Mutating a minibinder against a MazEF toxin

The target is the mRNA-degrading endonuclease toxin of a MazEF toxin-antitoxin module from Streptomycetaceae: MTEIQRGSVWRVPTVGRDRTVLVVQHNAVIKHHPGGVACLIIQEVEDARDTLLTVVIEEPVRGAVMASDGHQFRPLRFEQGKCLGYLSAEDMERVNTALRAALDL

The starting binder is a 73-residue minibinder: SYDFSNEGDFQEFKQRVKESAEFIFRSAPFSPSDGMDIVATFALMPSLLPLSRKQRKAIIRMLLEVYEKEILN

Predicted complex (target, then binder):
Amino acid sequence: MTEIQRGSVWRVPTVGRDRTVLVVQHNAVIKHHPGGVACLIIQEVEDARDTLLTVVIEEPVRGAVMASDGHQFRPLRFEQGKCLGYLSAEDMERVNTALRAALDL
Amino acid sequence: SYDFSNEGDFQEFKQRVKESAEFIFRSAPFSPSDGMDIVATFALMPSLLPLSRKQRKAIIRMLLEVYEKEILN
Repeated sequence: MTEIQRGSVWRVPTVGRDRTVLVVQHNAVIKHHPGGVACLIIQEVEDARDTLLTVVIEEPVRGAVMASDGHQFRPLRFEQGKCLGYLSAEDMERVNTALRAALDL
Repeated sequence: SYDFSNEGDFQEFKQRVKESAEFIFRSAPFSPSDGMDIVATFALMPSLLPLSRKQRKAIIRMLLEVYEKEILN
């Protein structure tokens, strides 16, 4: 059983194509606030703009986390999808930094 | 369901976000670091909406005030 948790990477079905996404919604918010789960899109590294808001990762998949490209997906989308694994603590901290910069925090 | 060009709708939305954040912050004894990650979560959710720059700043300022009150004090 795989729970939807902050730092997990998923392939989720969408209209037209599957998307690879990183869950960034805090676990307490997931627990207490039913609804859409906030995610960042992970693009192919070759397709991604290399900015201060782009975090290149190697695991669980090679990709570019786009801290400026937020989306929401209902839990059903994750049930229809697949968990690919988790970011390392180090990569998640790089994402935290990029996300705070993108949100002007 | 909200029309963000309508100031009343924006204020209602902002109040709903504030109440949600207060509830979450009071749900457990979060560390300051955990609390800031919660702020980021709530700030990210409105960024997915057609809000003006002023409106986004107003929401972030409100979230930081709640954070200071509920987590740091």

The target's site combines a hydrophobic patch (L99, L103, L105), the positively charged R6 and R100, a stretch from Q25 to H32, and a strand from G70 to Q72. The binder's second helix supplies most of the contacts, helped by its first helix and adjoining loops. All structures and changes in binding here come from computation, not measurement. Each variant is made from, and compared with, the reference, meaning the best design so far. Mutations are always in the binder.

We begin with I24->M/F42->I. In the first helix, I24 rests against target A28, V29 and H32, while F42 meets V29 from the second. The thing to know about this pair is that it greatly weakens the predicted interaction. No reliable binding pose emerges, which suggests that the fit around target V29 depends on shape as well as hydrophobicity.

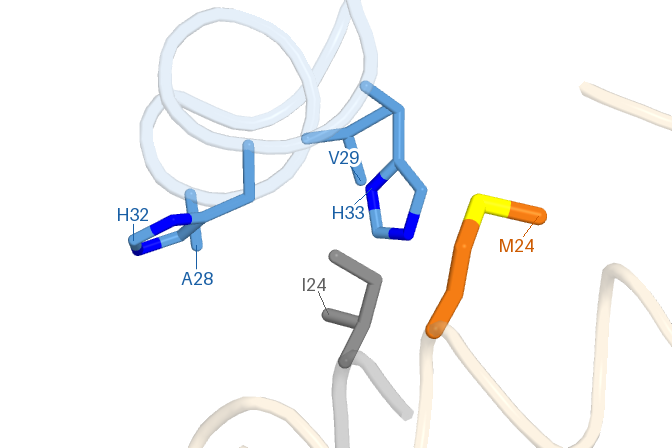
I24->M near target A28, V29, H32 and H33, with the old side chain gray, the new one orange and target residues blue. These views use one predicted model apiece and draw its polar contacts as dashes; a bond that most other predictions lack is treated as absent in the text.

Next is D37->M/L48->E. D37 forms salt bridges with target R6 and R100, and the loop residue L48 lies against target G70, H71 and Q72. The modelled grip of this variant loosens sharply. Its contacts are uncertain, but losing the negative charge beside the arginines is a plausible cause, although L48->E may contribute.

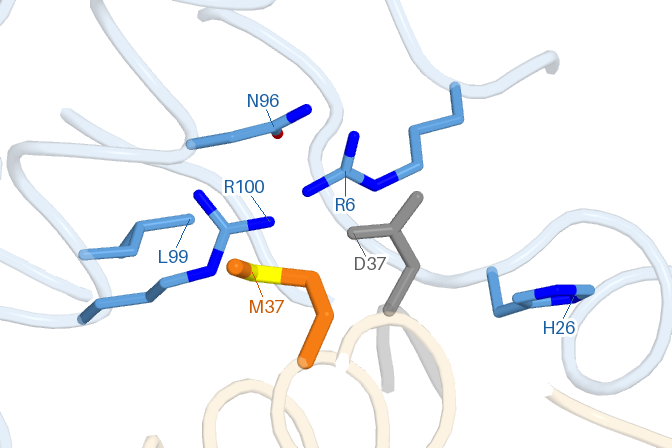
D37->M with target R6, N96 and R100.

Consider I24->V/F42->D, which returns to the residues that meet target V29. Relative to the reference, predicted affinity is greatly lowered. The binder finds no dependable placement, possibly because valine fills less space and aspartate brings a charge to a nonpolar contact.

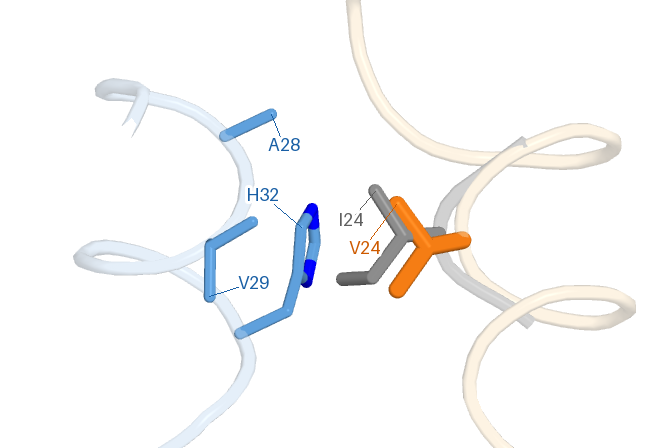
I24->V, laid onto the reference pose, with target A28, V29 and H32.

A40->F enlarges a second-helix alanine that only grazes target L103 and L105. Next to the reference, this variant is predicted to bind far worse. No convincing complex forms, perhaps because there is no room for a ring. Light contact need not mean spare space.

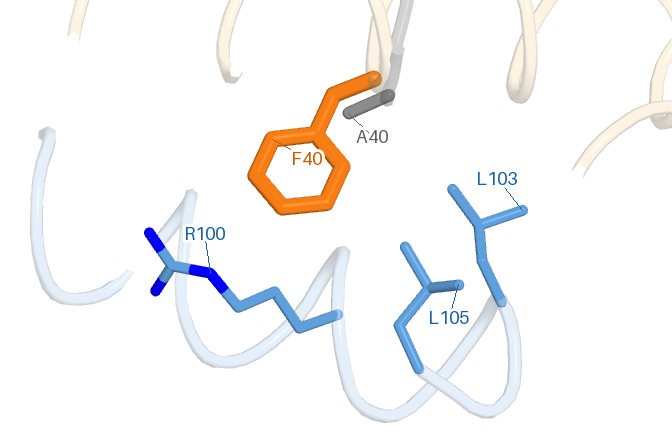
A40->F beside target R100, L103 and L105.

D37->E/I60->V lengthens the acid that pairs with target R6 and R100, and trims a third-helix residue that brushes target L103 and L105. In silico, affinity improves over the reference. E37 keeps the salt bridge to R6, loses the one to R100 and adds a hydrogen bond to target N96, despite approaching the like-charged target E93. Binder D34 also settles against target H26, while V60 stays peripheral. Glutamate's reach may help, but neither mutation is tested alone. Both carry forward in the new reference.

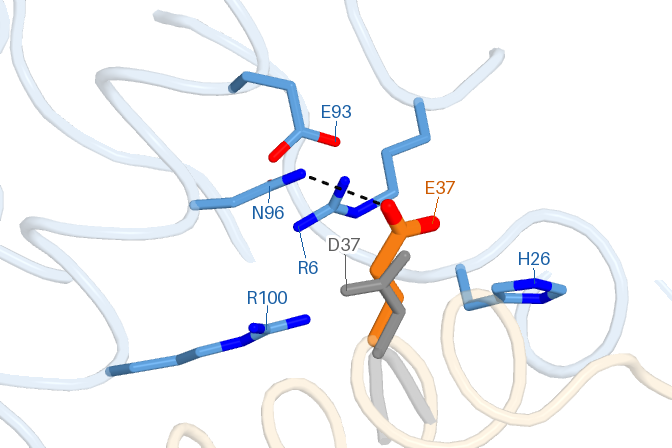
D37->E among target R6, E93, N96 and R100.

S33->K/L49->K places lysines at S33, which skims target R100, and L49, which has no lasting target contact. The thing to know about this pair is that it severely weakens the computed interaction. There is no trustworthy pose to inspect, and the sparse original contacts do not explain the loss.

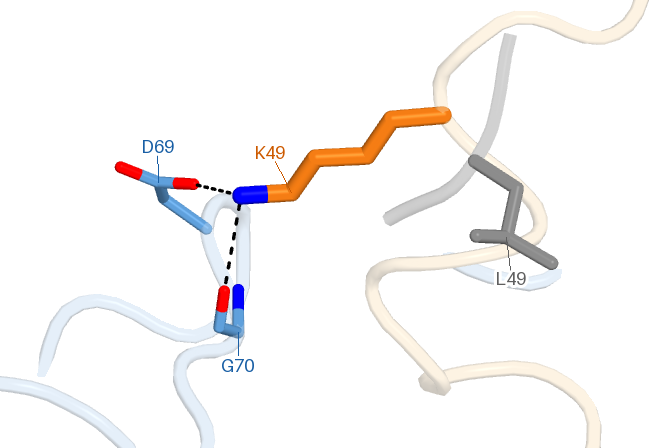
L49->K near target D69 and G70.

E37->I replaces the glutamate that engages target R6 and N96. The variant's predicted grip loosens greatly, and its placement becomes uncertain. Isoleucine can form neither the salt bridge nor the hydrogen bond, so this single mutation supports the inference that position 37 needs an acid.

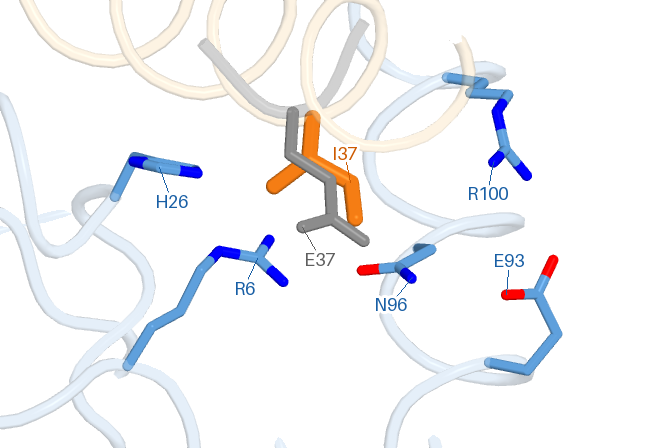
E37->I with target R6, E93, N96 and R100.

Consider F23->L/L44->F. F23 leans on target H32, and L44 sits against target A38 and L103. Relative to the reference, expected affinity is much lower. No clear pose results. Phenylalanine may crowd the space at 44, or leucine may be a poor substitute for the ring against H32.

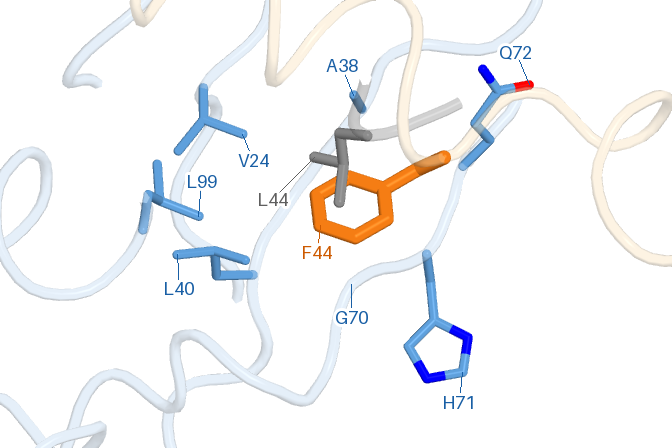
L44->F among target V24, A38, L40, G70 and L99.

F30->L/A43->S changes a loop residue touching target H26 and A28, and a helix residue touching target L103. Next to the reference, the variant is modelled as binding far worse. It lacks a settled pose, and either the lost aromatic surface or a hydroxyl against leucine could be responsible.

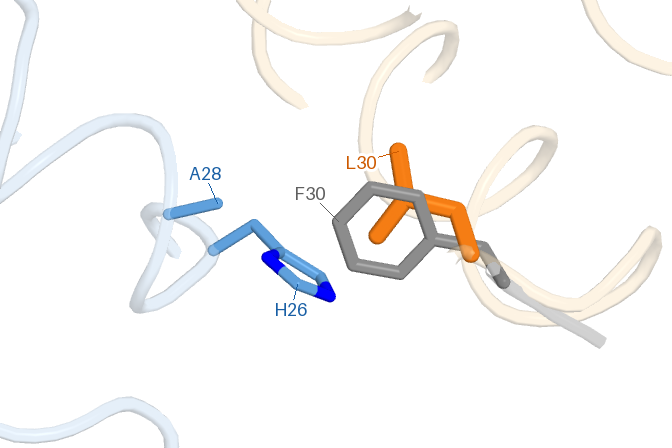
F30->L beside target H26 and A28.

A40->G/V60->K alters two residues in faint contact with target L103 and L105, with V60 also near target D104. In silico, affinity declines relative to the reference. K60 gains a salt bridge and a backbone hydrogen bond with D104 and rests on L105, but binder F30 loses its packing against target H26, as does E37 against target R6. Glycine may destabilize the second helix, or lysine may shift the binder. New contacts alone do not guarantee a gain.

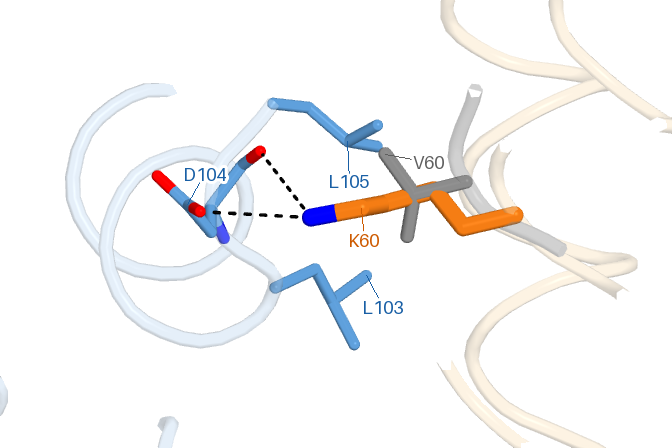
V60->K with target L103, D104 and L105.

S27->I/L48->G enlarges a serine at the fringe of target H32 and removes the side chain lying along target G70 to Q72. The thing to know here is that the predicted interaction is much weaker. I27 now presses on H32, but binder F23 and I24 no longer do. G48 loses hold of the strand, although binder M45 gains a backbone hydrogen bond to target Q72. The isoleucine may displace its neighbors, while glycine may leave the loop too flexible.

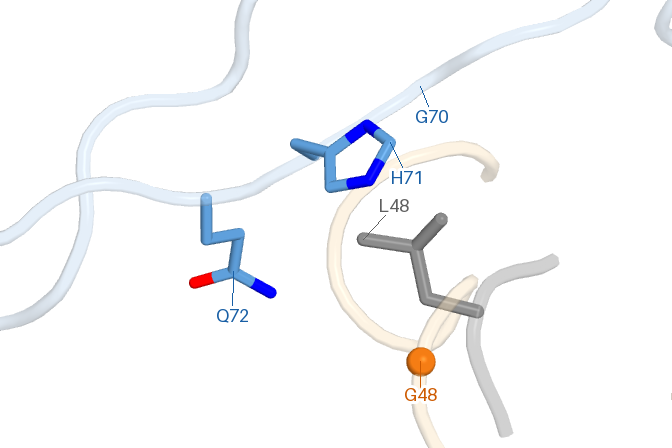
L48->G beside target G70, H71 and Q72.

S33->K now appears alone, replacing the serine at the edge of the interface. The computed grip neither tightens nor loosens appreciably, and the reference stays. K33 forms a salt bridge with target E93, but an exposed charge pair probably gains little over contact with water. This hints that the earlier loss with S33->K/L49->K involves L49->K or the combination.

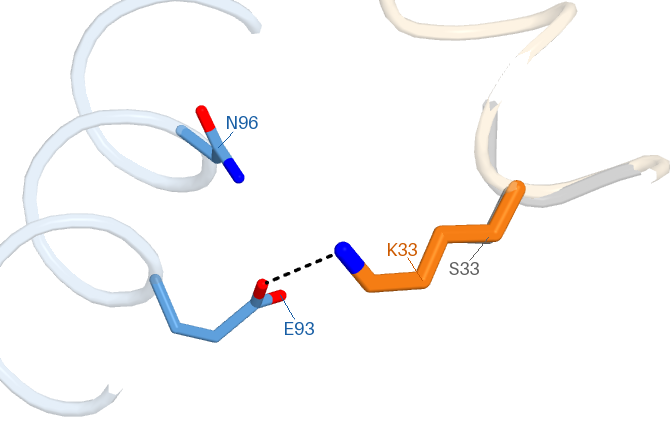
S33->K near target E93 and N96.

Consider F13->Y, at a first-helix position with no persistent target contact. Relative to the reference, predicted affinity is essentially unchanged. Y13 does not engage the target either, which probably explains the indifference, and the mutation is not kept.

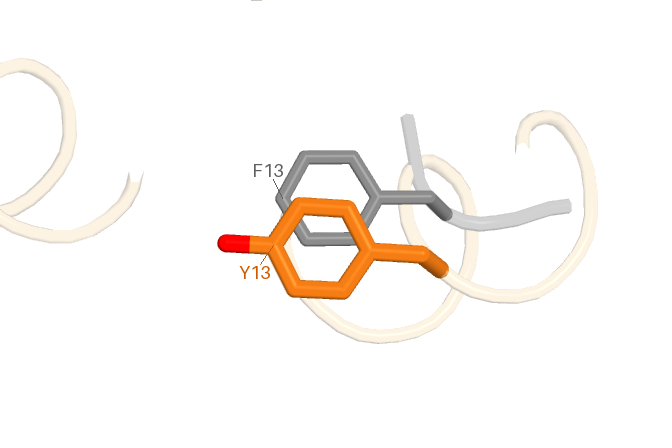
F13->Y, with no target residue close enough to draw.

L48->Q puts a neutral, polar side chain where leucine meets target G70, H71 and Q72. Next to the reference, this variant is predicted to bind better. Q48 keeps only the contact with H71. Binder L44 trades target A38 for L40 and G70, M36 reaches target L105, and D34 no longer packs against target H26. Glutamine may suit this partly polar edge and let the second helix seat better, without the charge of glutamate or the flexibility of glycine. It joins E37 and V60 in the new reference.

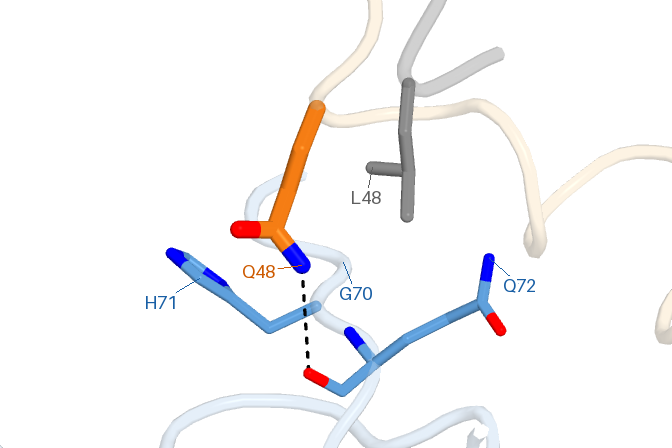
L48->Q beside target G70, H71 and Q72.

In T41->S/L49->K, the old threonine nestles against target Q25 and V29 and hydrogen bonds to the backbone of target H26, while L49 has no stable target partner. In silico, affinity declines relative to the reference. S41 preserves threonine's contacts and K49 makes none, but binder L44 slips from target L40 and G70 back to A38, and binder S47 leaves G70. Either the missing methyl group or an altered loop could cause this shift. Both variants containing K49 fare poorly, though neither isolates it.

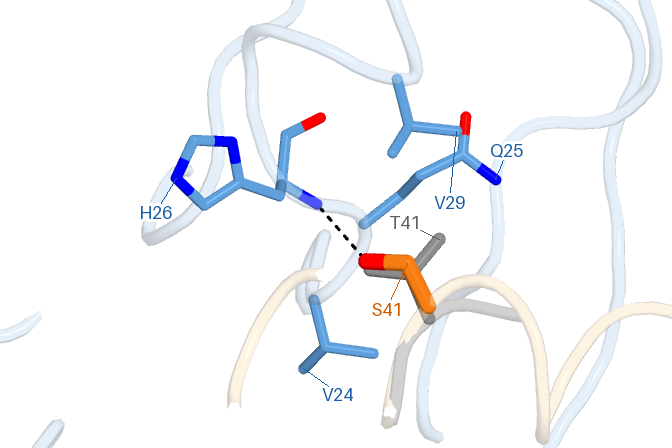
T41->S with target V24, Q25, H26 and V29.

F13->Y/S33->K combines two earlier mutations at positions that have no steady hold on the target in this reference. The modelled grip loosens drastically. No reliable pose remains, and the contacts offer no explanation. Mutations that are separately neutral in one reference need not be neutral together in another.

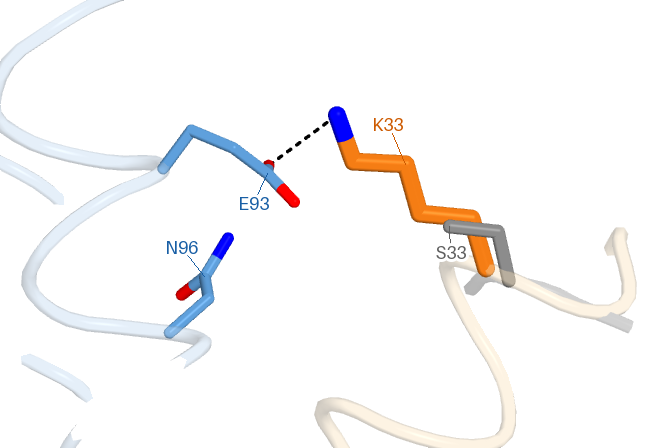
S33->K with target E93 and N96.

Consider T41->L, replacing the threonine that touches target Q25 and V29 and bonds to the H26 backbone. Its predicted grip on the target loosens greatly. The binder cannot be placed with confidence, probably because leucine removes the hydrogen-bonding hydroxyl and adds bulk in a tight spot.

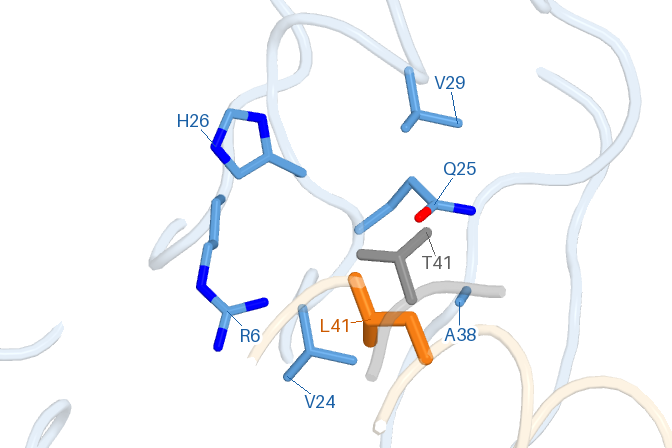
T41->L among target Q25, H26, V29 and A38.

The best design is D37->E/L48->Q/I60->V, which has a confidently modelled interface and is predicted to bind far better than the start: SYDFSNEGDFQEFKQRVKESAEFIFRSAPFSPSDGMEIVATFALMPSQLPLSRKQRKAIVRMLLEVYEKEILN

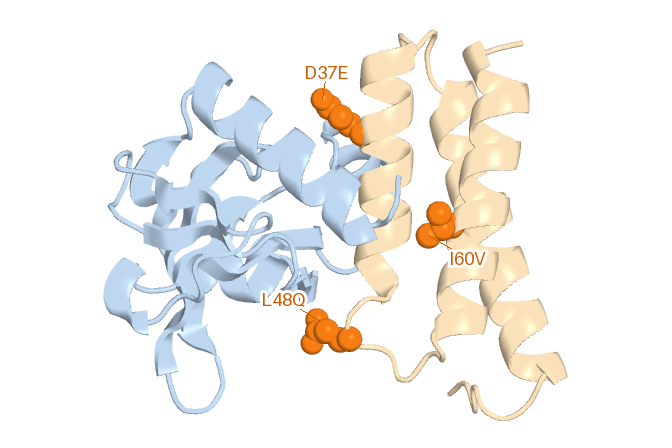
The final complex, with the target pale blue, the binder pale orange and side chains that differ from the start as orange spheres.

For this target, the predictions favor a hydrophobic binder face, with M36, V39, A43, L44 and L64 covering the target's L99, L103 and L105 patch. Binder F23, I24, F30, I38 and F42 enclose target H26, A28, V29 and H32. Among polar contacts, they favor an acid at 37 facing target R6, preferably glutamate as tested alongside V60, and hydrogen bonds from T41 and D34 to target H26. Along target G70 to Q72, they favor glutamine at 48, supported by M45 and S47.

The predictions argue against bulky replacements at binder positions 40 and 41 and a nonpolar residue at 37. More tentatively, because these mutations come in pairs, they also discourage reshaping the hydrophobic contacts, glycine at 40 or 48, glutamate at 48, and lysine at 49 or 60.